Side-chain replacements in a minibinder against a CARDB domain-containing protein

The starting design is a 79-residue minibinder that lays a strand and several helices against the strands and loops of a CARDB domain-containing protein from Actinomycetes. The target sequence may be just one domain of that protein.

Target: MALGLLAGPATNTAAAQSGPDLYAGIIDGPLWAPAGTPVHFETCVENQGDQGTGVFNIAWYVGGVRQGYGSHEGVPAKTRVCNGNSQFYWTAPNDPGGSRHIKWVVDEDNHVQESNEDNNSTSYSIEIY

Starting design: MLSERILREVRRLARGAESEEEAVRIFREVARRHGINPNDYIAISKGGEVRVLPRELARALQRRDRKALRDIEPIWRRR

Predicted structure:
Amino acid sequence: MALGLLAGPATNTAAAQSGPDLYAGIIDGPLWAPAGTPVHFETCVENQGDQGTGVFNIAWYVGGVRQGYGSHEGVPAKTRVCNGNSQFYWTAPNDPGGSRHIKWVVDEDNHVQESNEDNNSTSYSIEIY
Amino acid sequence: MLSERILREVRRLARGAESEEEAVRIFREVARRHGINPNDYIAISKGGEVRVLPRELARALQRRDRKALRDIEPIWRRR
Repeated sequence: MALGLLAGPATNTAAAQSGPDLYAGIIDGPLWAPAGTPVHFETCVENQGDQGTGVFNIAWYVGGVRQGYGSHEGVPAKTRVCNGNSQFYWTAPNDPGGSRHIKWVVDEDNHVQESNEDNNSTSYSIEIY
Repeated sequence: MLSERILREVRRLARGAESEEEAVRIFREVARRHGINPNDYIAISKGGEVRVLPRELARALQRRDRKALRDIEPIWRRR
């Protein structure tokens, strides 16, 4: 098969922006929780790119302060992974009232070369009562 | 279960919200007023837009057809 070589490198996919493209899924967690109680958040990572990744780091932020940090297994191209690597447990503060911003970030250390870095975090707000 | 009338009320009230936090607070207040448990829903804040969906529907859509999540009309959009 002389595919690609004789037709020239039309497979010069640089124009197609090849590579991994990690997408931080929505956060599955409560919209409100009692003060002082444990709260569980979980989510998924999707690789929308045409190349898989190795292991990368994830972080969870509450009120802009990092309170969770860990690793996530590599994600194959065009694959969505929802498992324990993307879960976070947090104890709500003892002060009832007010909201807390919950954010998670995939590849916080920017170790994965991605074609689109804008999709690597997701957030929402939880109210403590 | 949110009705279309309740969602319209949320969108009207959230139109003046200046943040995702405020928009979600408005949703919680409206839901509670109508006897709806906010924790049966997930808030999705992405791309400057906030959406709310029943918890199981959001999970199903994310796992099977994430693009369908974008078809849900947001309750709030950042300018």

All structures and outcomes here are predictions, with no experimental measurements behind them.

The binder's second helix meets target L31, W32, Y124, S125 and E127, and N39 in the following loop hydrogen bonds to the target backbone. From the binder's strand, I44 touches target I26 and K46 reaches target A24, S121 and T122. The third helix faces target I26, D28 and R80, and the fourth meets target Y23 and E46. Each mutant is made from, and compared with, the incumbent, meaning the best design so far.

R63H, in the third helix, decreases predicted affinity. The arginine hydrogen bonds to target R80 through its own backbone, which histidine could also do in principle. The mutant cannot be placed reliably on the target, so the cause is unclear.

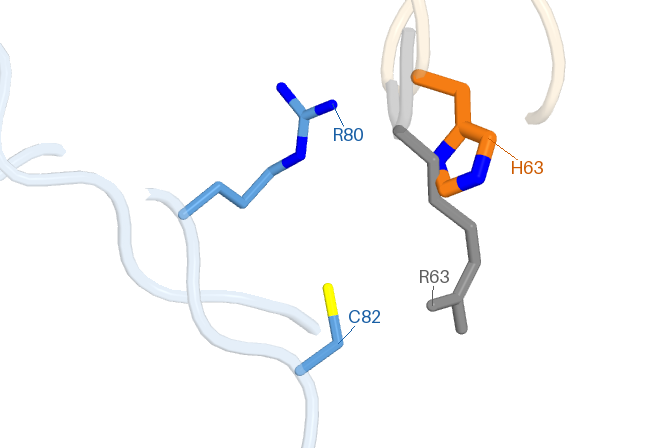
R63H beside target R80 and C82, with the old side chain gray, the new one orange and target residues blue. The close-ups each come from a single predicted structure, whose polar contacts are dashed; the text counts only contacts that most of the models share.

E21G, in the second helix, leaves predicted affinity about the same and is not kept. Glutamate rests against target S99 and S125, whereas glycine only grazes S125, and binder I42 picks up target I26. The glutamate's contacts appear dispensable.

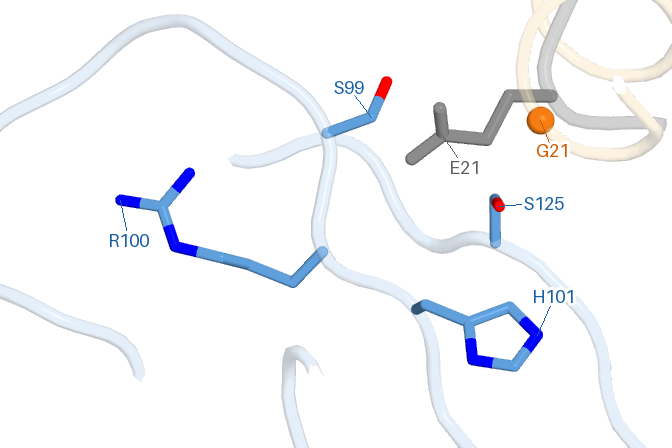
E21G with target S99, R100, H101 and S125.

I42A, on the strand, makes little difference to the calculation, so the incumbent stays. Alanine gives up the contact with target D28, and binder E20 and E21 lose some of theirs, while binder R55 gains target G29. The isoleucine's bulk seems to contribute little.

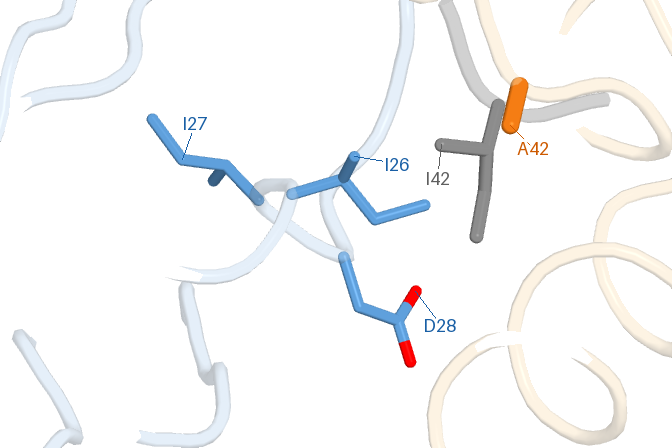
I42A near target I26, I27 and D28.

S45D, further along the strand, is strongly favored by the calculation and becomes the incumbent. Serine only brushes target T122, S123 and Y124, but aspartate makes a backbone-to-backbone hydrogen bond with S123. Binder K46 adds a bond to the backbone of target N119, and binder R32 trades target W32 for a salt bridge with target E127. Since the bond to S123 uses main-chain atoms, the aspartate may act indirectly, by settling the strand against the target's.

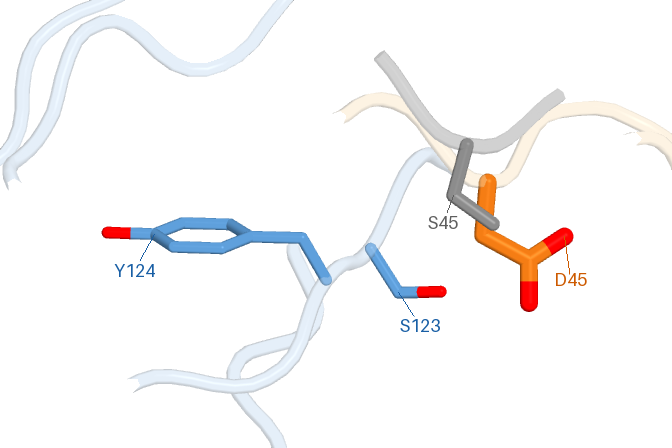
S45D alongside target S123 and Y124.

With A58V, in the third helix, predicted affinity drops sharply. Alanine lies just within reach of target I26, and the valine mutant has no dependable placement. A beta-branched side chain may crowd this spot or suit the helix poorly.

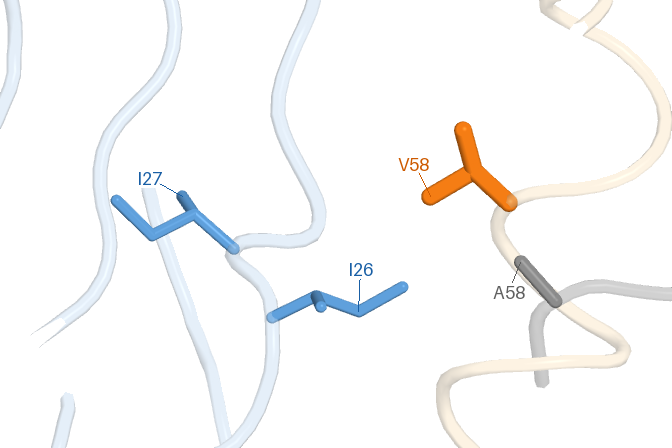
A58V next to target I26 and I27.

R66H, in the fourth helix, is expected to reduce affinity greatly. In the incumbent, arginine leans on target Q48. A short, rigid, polar ring may fit this surface badly, but the modelled complex is too uncertain to show what histidine does.

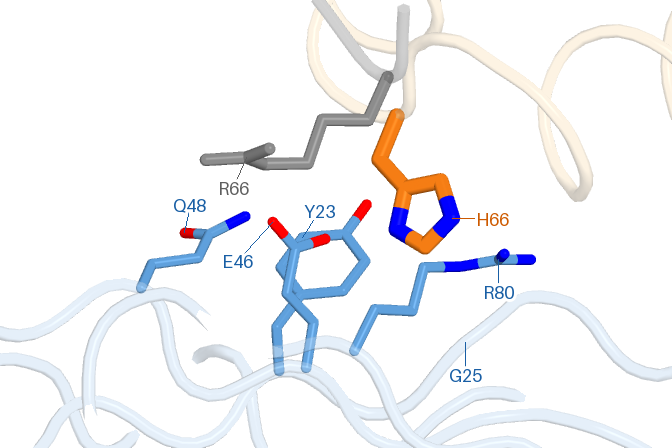
R66H among target Y23, G25, E46, Q48 and R80.

Q62N, in the third helix, increases predicted affinity and is carried forward with S45D. Asparagine retains the hydrogen bond to the backbone of target I26, the packing against target I26 and C44, and the bond from its own backbone to target R80. Only the contact with target G25 goes. No new contact explains the gain, though a shorter amide may do the same job with less flexibility to give up.

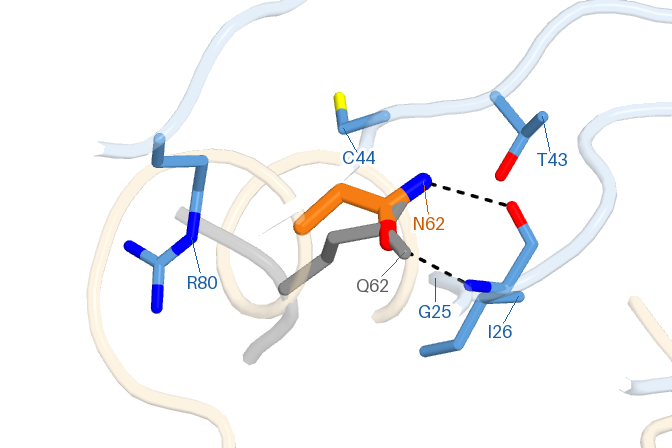
Q62N with target G25, I26, T43, C44 and R80.

The calculation strongly disfavors L61Q, one position earlier. Glutamine actually makes fuller contact with target I26 than leucine does, but binder A58 loses I26, binder R64 loses its backbone bond to target R80, and binder R66 leaves target Y23. A polar amide beside the hydrophobic I26 may unsettle the surrounding helices.

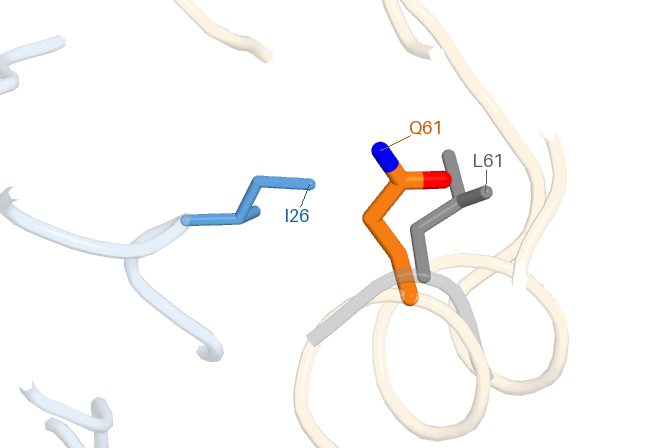
L61Q beside target I26.

R55F, also in the third helix, brings a large decrease in predicted affinity. Arginine forms a salt bridge with target D28 and a hydrogen bond to the backbone of target G29. Phenylalanine can supply neither and lies against target L31 and Y124 instead. The binder shifts, its E20 leaving target Y124 and S125 for a salt bridge with target K103, which suggests that the arginine helps hold it in register.

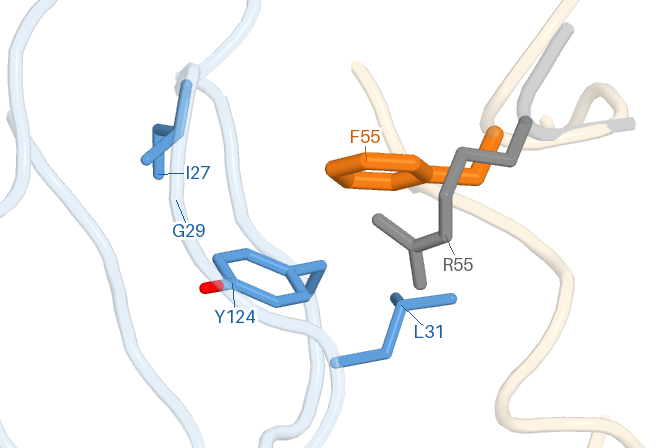
R55F with target I27, G29, L31 and Y124, the old binder superimposed on the new pose.

E21D is disfavored by the calculation. In the incumbent, glutamate touches target S99 and S125 and hydrogen bonds to S99. Aspartate bonds to both serines, although it no longer packs against S99, and binder R28 gains a bond to the S125 backbone. These contacts do not account for the decline.

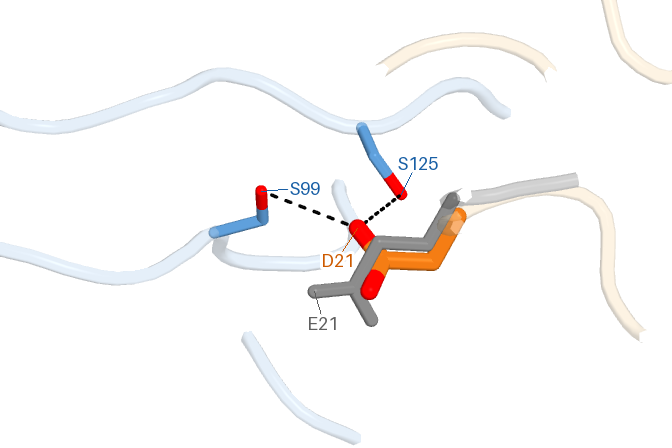
E21D near target S99 and S125.

Predicted affinity falls steeply with N39L, in the loop before the strand. Asparagine nestles against target P30 and W32 and hydrogen bonds to the backbone of target L31 and W32. Leucine, with no polar group, merely skims target L31 and E127. Binder E20 also loses target Y124 and S125, so the missing bonds may matter well beyond the loop.

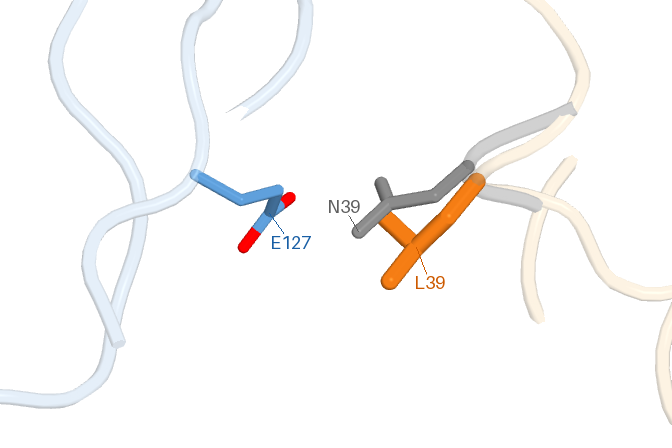
N39L and target E127, with the old binder overlaid on the new pose.

R66L is expected to enhance affinity, and it joins S45D+Q62N in the incumbent. Arginine at this stage contacts target Y23 and Q48 and forms a salt bridge with target E46. Leucine gives up the charge pair and sits against target Y23, G25, I26 and E46. Binder K67 now reaches target Q48, though it also comes near the like charge of target K78. Covering the nonpolar surfaces of Y23 and I26 plausibly outweighs the salt bridge, and leucine would suit that role better than histidine.

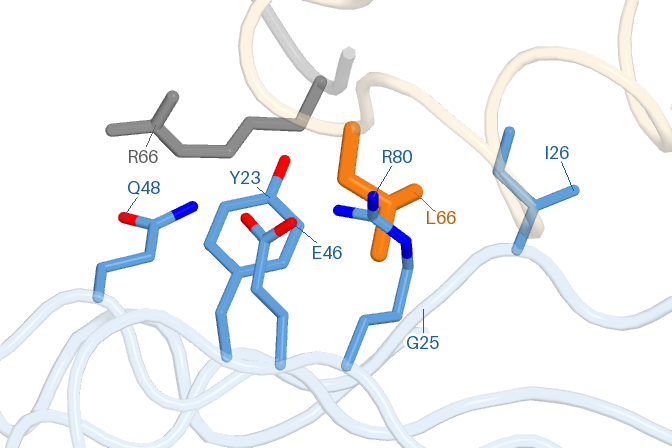
R66L among target Y23, G25, I26, E46, Q48 and R80.

N39F is heavily disfavored by the calculation. The ring finds contacts with target L31, W32 and E127, but the asparagine's hydrogen bonds to the backbone vanish, and binder E20 again parts from target Y124 and S125. Hydrophobic contact apparently cannot stand in for those bonds.

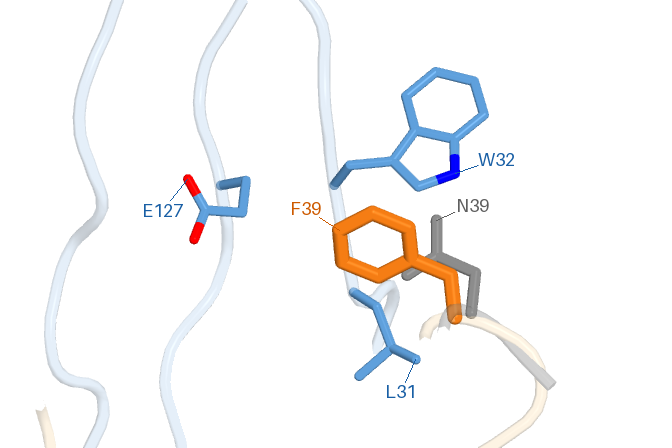
N39F with target L31, W32 and E127, the old binder superimposed on the new pose.

L61N lowers predicted affinity by a wide margin. Leucine now sits against target I26, while asparagine holds no lasting contact with the target. Binder L66 loses target G25, and binder K67 loses target Q48. Together with L61Q, this points to a need for a nonpolar side chain here.

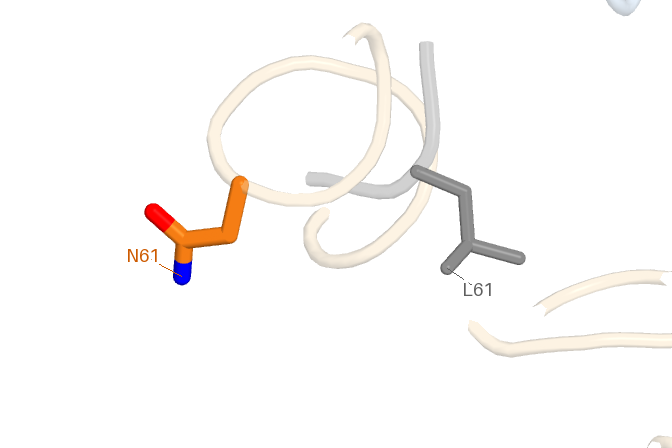
L61N with the old binder overlaid on the new pose and no target residue near enough to draw.

For K46M, on the strand, the expected reduction in affinity is large. Lysine lies along target Y23, N119 and T122, hydrogen bonding to T122 and to the backbones of target A24, N119 and S121. Methionine has similar reach but only glances off A24, S121 and T122. The likely cause is the missing ammonium group, which can donate hydrogen bonds to a cluster of oxygens.

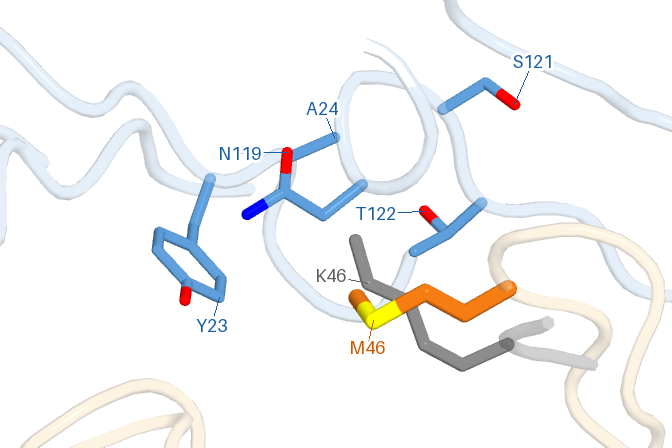
K46M with target Y23, A24, N119, S121 and T122.

Predicted affinity is essentially unchanged by A58G, and alanine stays. Contact with target I26 becomes faint, binder I42 leaves target D28, and binder R55 touches target G29 without hydrogen bonding to it. Set beside A58V, this suggests that the position tolerates losing bulk more readily than gaining it.

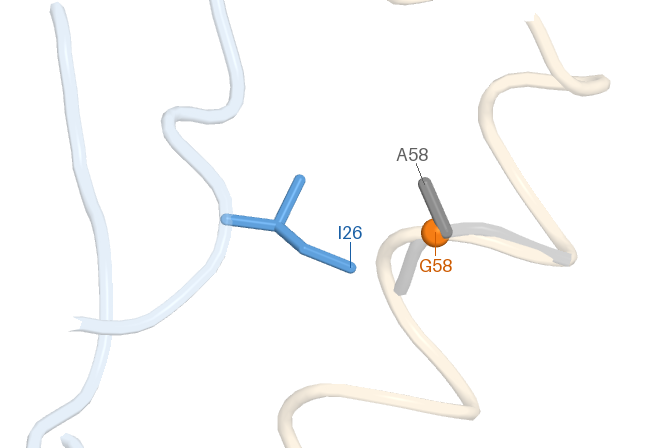
A58G next to target I26.

N39D is expected to reduce affinity severely. Aspartate still touches target W32 but makes neither of asparagine's bonds to the backbone. Binder P38 loses target L31, and binder R32 loses its salt bridge with target E127. Aspartate has nearly asparagine's shape but lacks its NH2 donor, so all the replacements tried here implicate the amide itself.

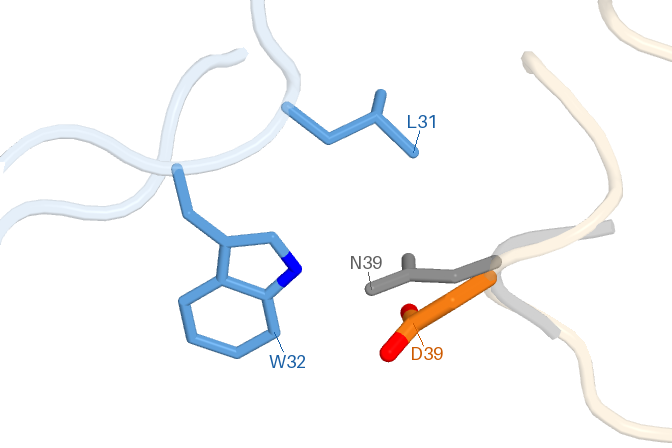
N39D near target L31 and W32, with the old binder laid over the new pose.

R32F, in the second helix, is neither favored nor disfavored to any clear degree and is not adopted. A salt bridge with target E127 gives way to contact between the new ring and target W32, apparently an even trade.

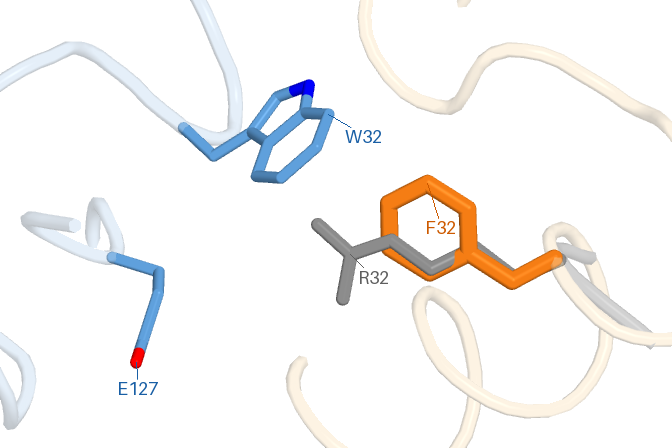
R32F beside target W32 and E127.

The best design overall is S45D+Q62N+R66L, which the calculation strongly favors over the start and models with a confident interface.

Final design: MLSERILREVRRLARGAESEEEAVRIFREVARRHGINPNDYIAIDKGGEVRVLPRELARALNRRDLKALRDIEPIWRRR

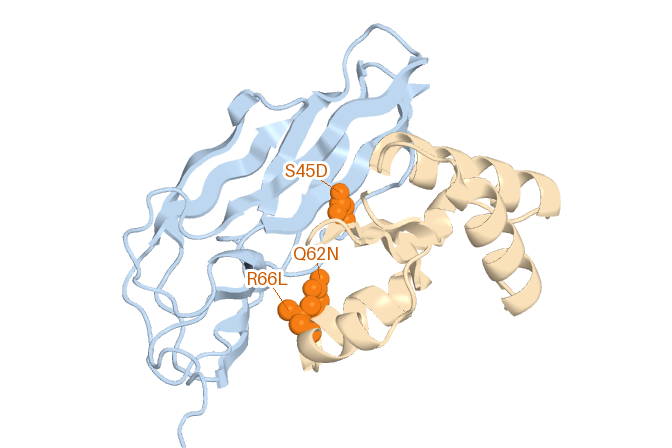
The final complex, with the target pale blue, the binder pale orange and the side chains that differ from the start as orange spheres.

Against this target, the predictions favor a binder that satisfies exposed backbone with well-placed polar groups. That means asparagine at binder position 39 for target L31 and W32, lysine at 46 for target A24, N119 and S121, and arginine at 55 for target G29 and the charge of D28. Aspartate is preferred to serine at 45, where the strand pairs with target S123, and asparagine to glutamine at 62. Around target I26 and Y23, the preference is for leucines at binder positions 61 and 66 and a small residue at 58.

Binder positions 21, 32 and 42 look more forgiving, accepting glycine, phenylalanine and alanine respectively. The predictions argue against hydrophobic replacements at 39, 46 and 55, aspartate at 21 or 39, amides at 61, valine at 58, and histidine at 63 or 66.